The target is an Asp23/Gls24 family envelope stress response protein from Chloroflexota.

Target sequence: MNTVNNHTAIGKPAGRVLIAPRAIASIAAAAALQTDGVAGLTDPQGPPFVLPPGEARRGVDVHVHQNDLAVDVHLIVQTGRSIADVARAAQSAVRAALSFTLDLPEPTVNIRVQGVGGR

Starting antibody Fv, with each chain numbered sequentially: VH: EVQLVQSGAEVKKPGESLKISCKGSGYTSIDDIYAWVRQMPGKGLEWMGMILLLLSFIRYSPSFQGQVTISADKSITTAYLQWSSLKASDTAMYYCARSRESYPNEFEYWGQGTLVTVSS VL: DIVMTQTPLSSPVTLGQPASISCRSSQSLLDSKGNNRLSWLQQRPGQPPRLLIYKASNRFSGVPDRFSGSGAGTDFTLKISRVEAEDVGVYYCMQSVQQIITFGGGTKVEIK

Here is the predicted structure of the unmutated complex.
């Protein structure tokens, strides 16, 4: 699966900026973890356990599709919180972080809530 | 209703340090971007830099890089602008501005300004 | 840095008549999504700036419809269809197509 292109052919400006998918995943994970009501991220390929913070990027899938960036963020929401409200807040936070760091006006962010847990 | 409330006017001497603040209220948002804008007496607007509150990611204008420090405390939705050693040429009005929503750099809301006077 | 040039520097206008302000940028303000990242701000005497227009032509909430923005690429215009006394102040264009934000030098609108 191609993510954000391992290289991007940059037209007229001198040199290139190449952004690894794991760097994008790390930014998205950091933003999601700072969102109130998020217990943590989870690996979509495993049980719905909260990933350790140093491994949180495993809860983010990065996709490049026809020059568009999309990320899927897999969350565990804290018990007793509104799933819909937490998901919308996480989506907004991740979108802002990616837009700010990547100079992209509106990257696509999909939130997938995989469970409820934690405090 | 969103409000940006800045700290009060300051009268300082050259060489002193200063930290001014901009507190957002009205509701909490973790994806806000706060900008600092200088207006020297009788002059236009100058963008100094901005900070994404959520992760404290900072962007400085080249003209202000190394001259000021921008920081934030997201737990109280507050951005800061700080000088380690003020100069007389720092006399100006300082505005903060905020972009809400995740679409950055369209600064929808502005604080009332903080007048900083630096004189010997 | 993108240089923003406003004309005129001063625009004295008869009450009830139109005013037109020009902003030219040194580089295109068109972003990768097809938006012109140009804003217009109003600063009334003794007040902070306020947002009037974003993305070249969209009025911000609460801005009277006598204010309109147009243009694309490097050339943009703010129009006030009928100037009122409360419209006195300085108007700035601002680009946000790059992460380094720059302003025009300002245009003073005053009643003659």
């Amino acid at each position: 699966m191609n993510t954000v292109n391992n290289h991007t052919a940059i037209g007229k400006p001198a040199g290139r900026v190449l952004i690894a998918p794991r760097a994008i995943a790390s930014i998205a994970a950091a933003a999601a973890l700072q969102t109130d009501g998020v217990a943590g991220l989870t690996d979509p390929q495993g049980p719905p356990f909260v990933l350790p913070p140093g491994e949180a990027r495993r809860g983010v899938d990065v996709h490049v599709h026809q020059n568009d960036l999309a990320v899927d963020v897999h969350l565990i929401v804290q018990t007793g919180r509104s799933i819909a409200d937490v998901a919308r807040a996480a989506q907004s936070a991740v979108r802002a972080a990616l837009s700010f760091t990547l100079d992209l006006p509106e990257p696509t962010v999909n939130i997938r809530v995989q469970g409820v847990g934690g405090r | 209703e969103v409000q940006l409330v800045q700290s009060g006017a300051e009268v300082k001497k050259p060489g002193e340090s200063l930290k001014i603040s901009c507190k957002g209220s009205g509701y909490t948002s973790i994806d806000d971007i706060y900008a600092w804008v200088r207006q020297m007496p009788g002059k236009g607007l100058e963008w100094m830099g901005m900070i994404l509150l959520l992760l404290s990611f900072i962007r400085y204008s080249p003209s202000f890089q190394g001259q000021v420090t921008i920081s934030a405390d997201k737990s109280i939705t507050t951005a800061y602008l700080q000088w380690s050693s003020l100069k007389a040429s720092d006399t100006a009005m300082y505005y903060c501005a905020r972009s809400r929503e995740s679409y950055p750099n369209e600064f929808e809301y502005w604080g009332q300004g903080t007048l900083v006077t630096v004189s010997s | 840095d993108i240089v923003m040039t406003q004309t005129p520097l001063s625009s004295p206008v008869t009450l009830g008549q139109p005013a037109s302000i020009s902003c030219r940028s040194s580089q295109s303000l068109l972003d990768s999504k097809g938006n012109n990242r140009l804003s217009w701000l109003q600063q009334r005497p003794g007040q902070p700036p306020r947002l009037l227009i974003y993305k070249a032509s969209n009025r911000f909430s609460g801005v009277p419809d006598r204010f309109s923005g147009s243009g694309a690429g490097t050339d943009f215009t703010l129009k006030i269809s009928r100037v009122e006394a409360e419209d006195v102040g300085v108007y700035y264009c601002m680009q946000s197509v790059q992460q380094i934000i720059t302003f025009g030098g300002g245009t003073k609108v005053e009643i003659k």

Every structure, gain, loss and tie described here is a computational estimate, not a measurement.

The predicted binding outcome for heavy L52R, compared with the starting design, is a large loss. Heavy L52, in CDR-H2, lies against A96, A97 and F100 on a target helix. The variant cannot be placed reliably on the target, probably because this nonpolar patch offers nothing to offset a buried charge.

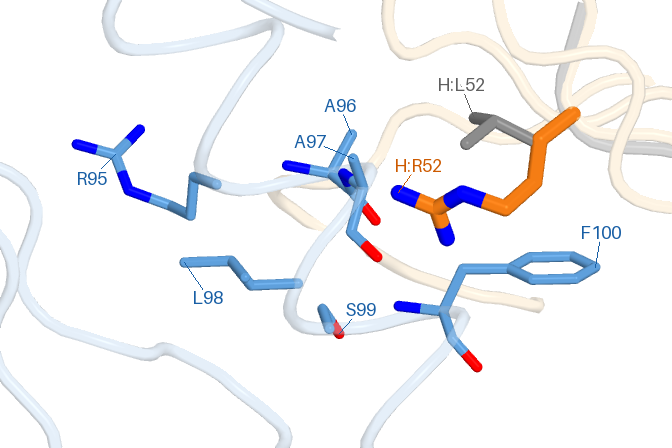
Heavy L52R laid onto the earlier pose near target A96, A97 and F100, with the old side chain gray, the new one orange and target residues blue. Only one of the repeated predictions is pictured each time, with dashes for its possible hydrogen bonds; the description keeps to bonds found in a majority of the models.

With heavy F57L, the binder is predicted to hold the target about as firmly as before. In CDR-H2, heavy F57 touches target F100 and T101. Leucine keeps only the first contact, while heavy R59 gains a hydrogen bond to the target T101 backbone. An aromatic ring appears dispensable here, but the mutation is not kept.

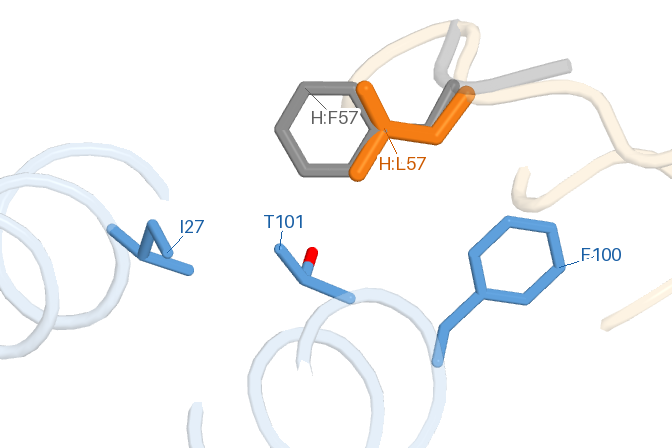
Heavy F57L beside target I27, F100 and T101.

Heavy L52I + S102E yields a far looser modelled binder. Beforehand, heavy L52 covers target A96, A97 and F100, and heavy S102 in CDR-H3 grazes target S92 and R95. Glutamate could in principle pair with that arginine, but the variant has no dependable pose, and the two effects cannot be separated.

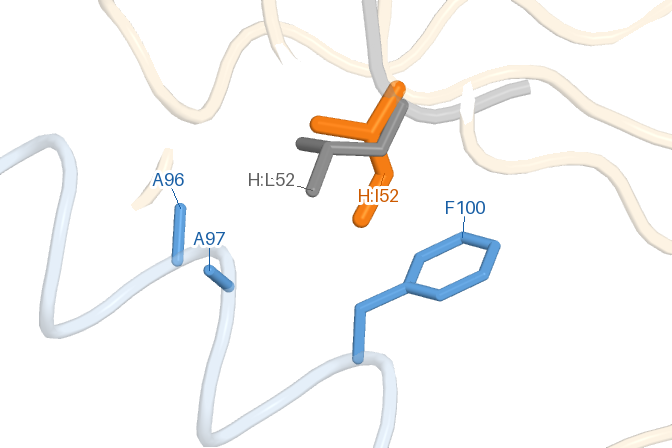
Heavy L52I laid onto the earlier pose, with target A96, A97 and F100.

For heavy Y103N, the computed outcome against the starting design is a wash. The CDR-H3 tyrosine rests on target loop residues P105 and E106, whereas asparagine makes no lasting contact. Heavy E101 gains a salt bridge with target R95, which may compensate. The starting design stays.

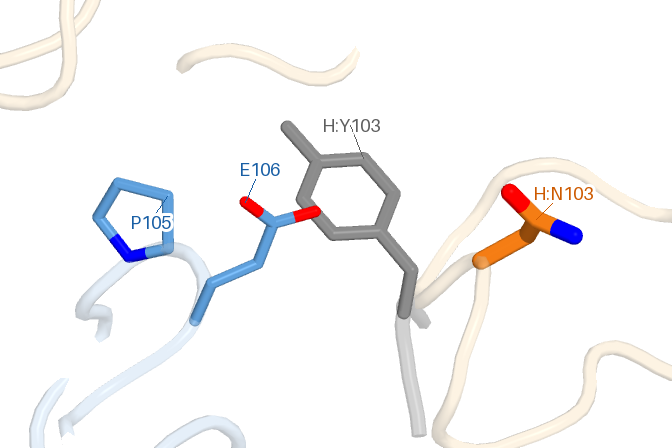
Heavy Y103N with target P105 and E106.

With heavy I30Y + L52F, the binder is expected to hold the target far less firmly. Heavy I30 in CDR-H1 only brushes target Q34, while heavy L52 sits on the nonpolar helical patch. No trustworthy pose emerges for the variant. Phenylalanine may be too bulky for the leucine's place, although the tyrosine could also contribute.

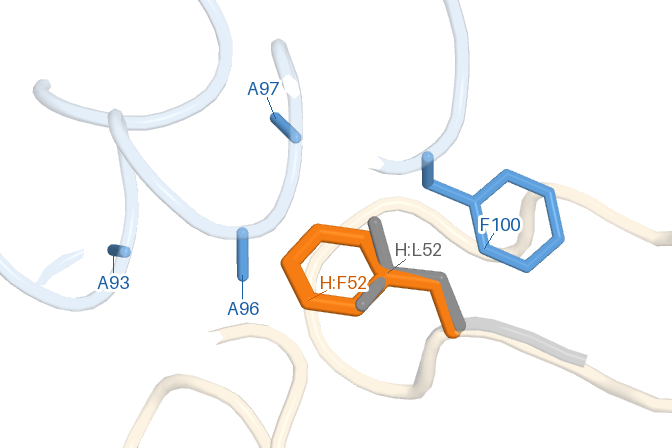
Heavy L52F laid onto the earlier pose, with target A93, A96, A97 and F100.

Heavy F57Y gives a much looser predicted binder. The contacts with target F100 and T101 give way to an uncertain pose, though only a hydroxyl is added. Since leucine is tolerated, the likely problem is extra length or polarity in a snug, nonpolar spot.

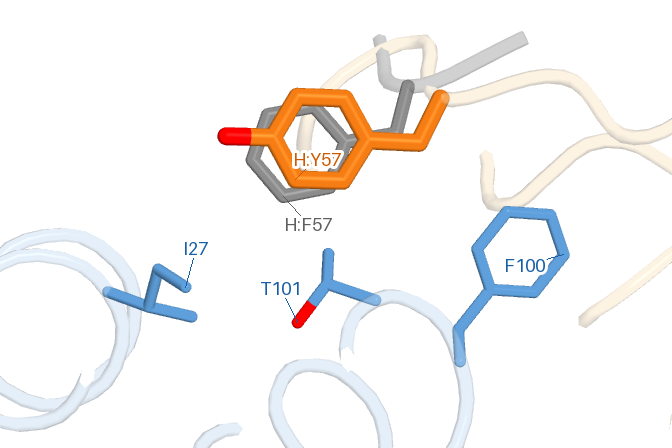
Heavy F57Y beside target I27, F100 and T101.

The predicted outcome for heavy D31G + D32Y, relative to the starting design, is a gain. In CDR-H1, heavy D31 hydrogen-bonds to target S92 and lies against A93, whereas glycine only skims target A93 and A96. Heavy D32 has no stable contact, and its tyrosine replacement just reaches target S92. Shedding two negative charges near an uncharged stretch of helix may outweigh the lost bond, but neither mutation can be credited alone. Both are carried forward.

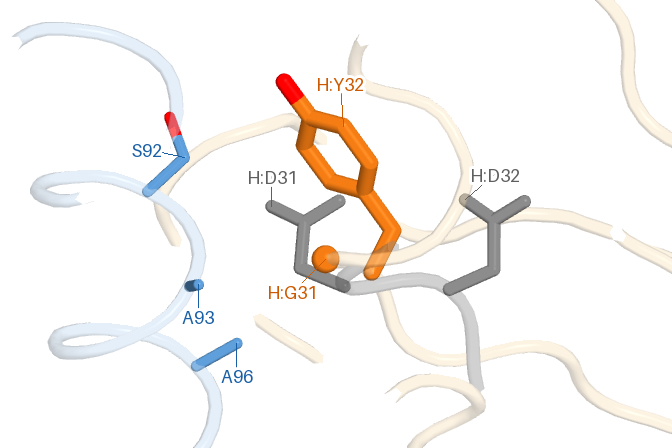
Heavy D31G + D32Y with target S92, A93 and A96.

With heavy Y27W + L54H, the modelled hold is weaker than that of the best design so far. Heavy Y27 in CDR-H1 lightly touches target D36, and tryptophan finds no steady partner. Heavy L54 in CDR-H2 lies against target A31 and Q34, but histidine only grazes Q34. Among other shifts, the target F100 backbone loses a hydrogen bond from heavy R59 and gains one from light Q99. Either mutation could be responsible.

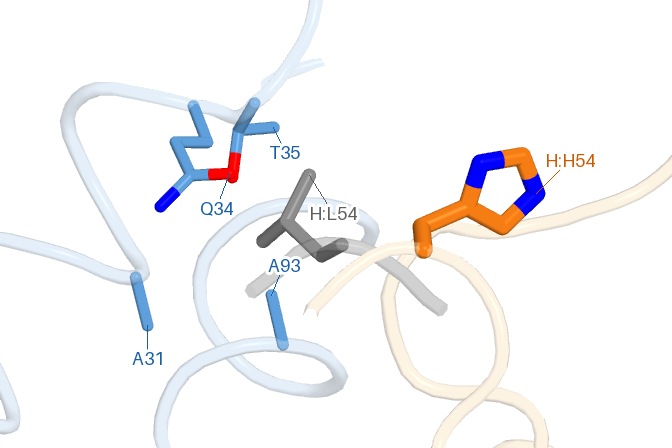
Heavy L54H near target A31, Q34, T35 and A93.

Heavy L54T yields a tighter predicted binder and is carried forward. Threonine keeps the contact with target Q34 and gives up the one with A31. A small polar side chain may suit the neighbouring glutamine, though the contacts alone do not explain the gain.

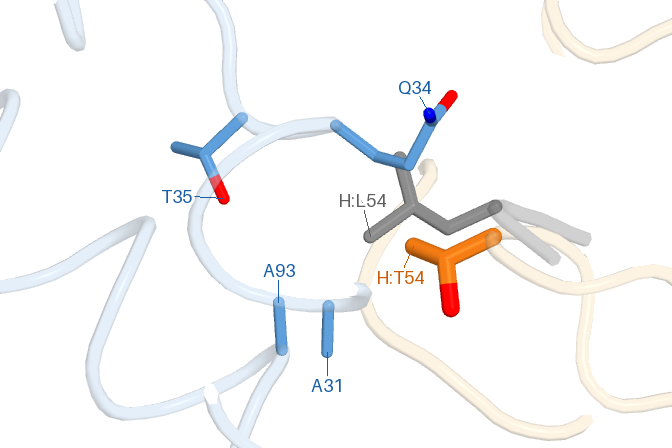
Heavy L54T near target A31, Q34, T35 and A93.

For heavy I33M, the computed result against the best design so far is a loss. Both side chains at this CDR-H1 position meet target F100, so the contacts show no cause. The longer, more flexible methionine may be harder to settle against the ring.

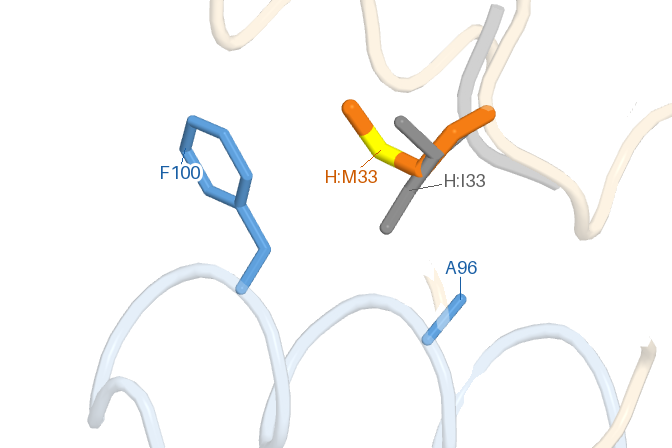
Heavy I33M with target A96 and F100.

With heavy T28I + L52I, the binder is predicted to grip the target far less firmly. Heavy T28 in CDR-H1 rests on target A89, a contact that isoleucine loses. At heavy position 52, isoleucine keeps target F100 but no longer covers A96 and A97, and heavy P104 also loses target A96. Branching nearer the backbone may keep isoleucine from lying along the helix as leucine does, although neither mutation is tested alone.

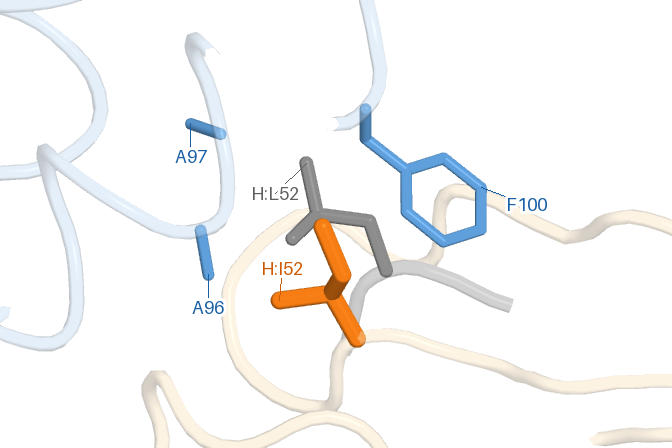
Heavy L52I with target A96, A97 and F100.

Heavy S102N + P104D produces a much looser modelled binder. In CDR-H3, asparagine touches target R95 more fully than serine does, but aspartate keeps none of the proline's contacts with target R95, A96 and S99. The pose shifts, and contacts from heavy T28 to target A89, heavy Y32 to target S92 and light K33 to the target E106 backbone disappear. Replacing a rigid, nonpolar ring with a charge plausibly unsettles the loop, but the asparagine's share is unknown.

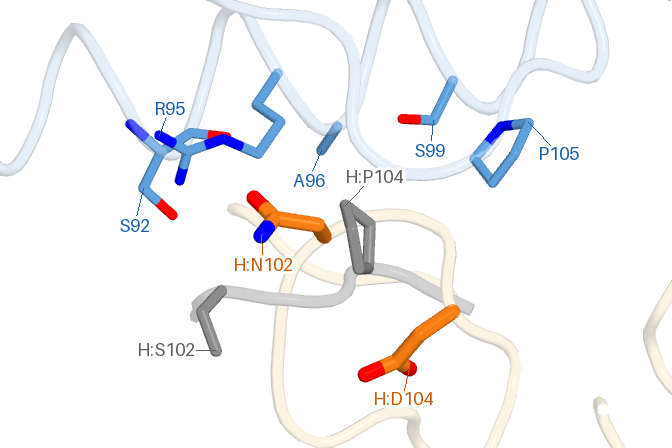
Heavy S102N + P104D with target S92, R95, A96, S99 and P105.

The predicted outcome for heavy L52V, set against the best design so far, is a large loss. Valine reaches target F100 but misses A96 and A97. Heavy T28, T54 and P104 also lose their contacts with target A89, Q34 and A96, respectively. This single mutation suggests that being hydrophobic is not enough here, and that leucine's reach and shape matter.

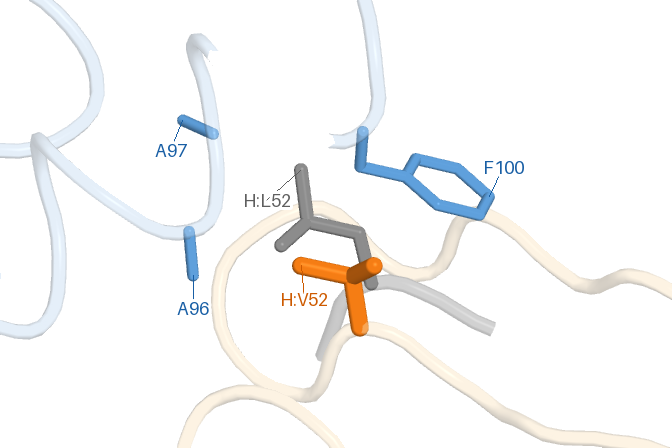
Heavy L52V with target A96, A97 and F100.

With heavy L55R, the expected hold on the target is far weaker. The CDR-H2 leucine sits against target A30, whereas arginine brushes target I27, A30, A31, Q34 and A97 without settling. Heavy T28, F57 and P104 each lose a contact too. The absence of an acidic partner on this largely nonpolar surface is a likely reason.

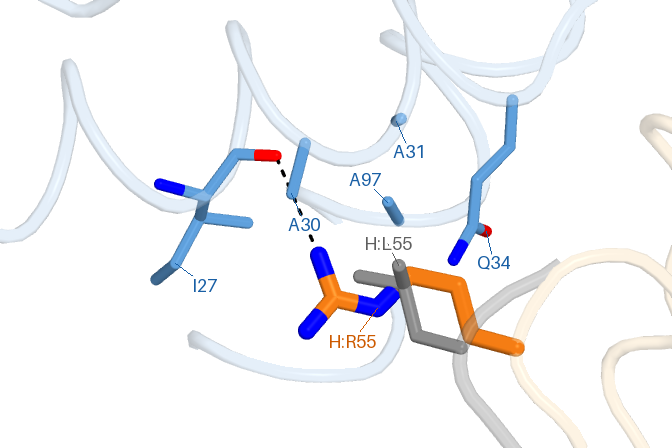
Heavy L55R among target I27, A30, A31, Q34 and A97.

Heavy I30S + I33V yields a tighter predicted binder, and both mutations are kept. Serine gives up a faint contact with target Q34, while valine still meets target F100. Heavy Y27 gains a hydrogen bond to the target D36 backbone and a contact with A89, and framework residue heavy K74 meets target Q34. Heavy Y103 and P104 lose target E106 and A96, respectively. The two smaller side chains may let CDR-H1 settle closer, though their separate roles are unresolved.

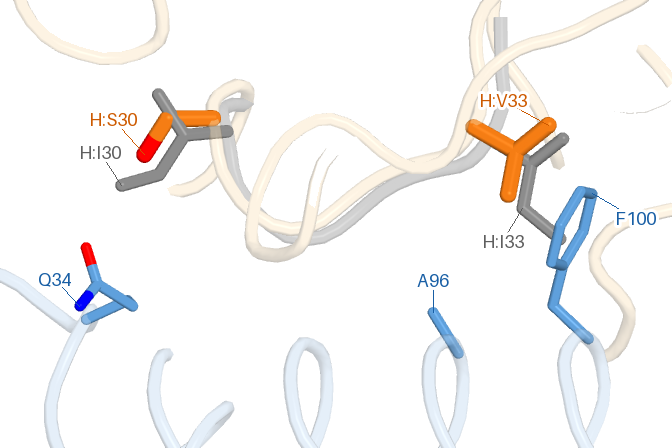
Heavy I30S + I33V with target Q34, A96 and F100.

The best design overall carries heavy I30S + D31G + D32Y + I33V + L54T. It is predicted to bind far better than the starting design, and its interface is modelled with confidence.

Final sequence: VH: EVQLVQSGAEVKKPGESLKISCKGSGYTSSGYVYAWVRQMPGKGLEWMGMILLTLSFIRYSPSFQGQVTISADKSITTAYLQWSSLKASDTAMYYCARSRESYPNEFEYWGQGTLVTVSS VL: DIVMTQTPLSSPVTLGQPASISCRSSQSLLDSKGNNRLSWLQQRPGQPPRLLIYKASNRFSGVPDRFSGSGAGTDFTLKISRVEAEDVGVYYCMQSVQQIITFGGGTKVEIK

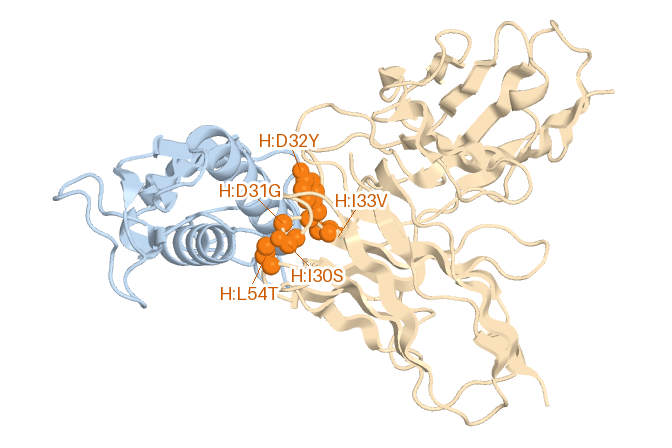
The whole final complex, with the target pale blue, the binder pale orange and side chains that differ from the start as orange spheres.

The predictions favor a closely fitted nonpolar cluster around target A96, A97 and F100, built from heavy V33, M50, L52, F57 and P104, with heavy R59 bonding to the target F100 backbone. Heavy position 52 calls for leucine, as every variant that replaces it fares far worse. Heavy 57 accepts phenylalanine or leucine, and heavy 55 prefers leucine to arginine beside target A30. Threonine suits heavy 54 beside target Q34, and CDR-H1 does best with small, uncharged residues at heavy 30, 31 and 33 alongside tyrosine at 32.

Charges are favored where they have partners: heavy E101 with target R95, light K33 with target D68, and light R37 and K55 with target E106. The changes to avoid are arginine at heavy 52 or 55, a shorter or reshaped side chain at heavy 52, tyrosine at heavy 57, methionine at heavy 33, and the heavy pairs Y27W + L54H and S102N + P104D.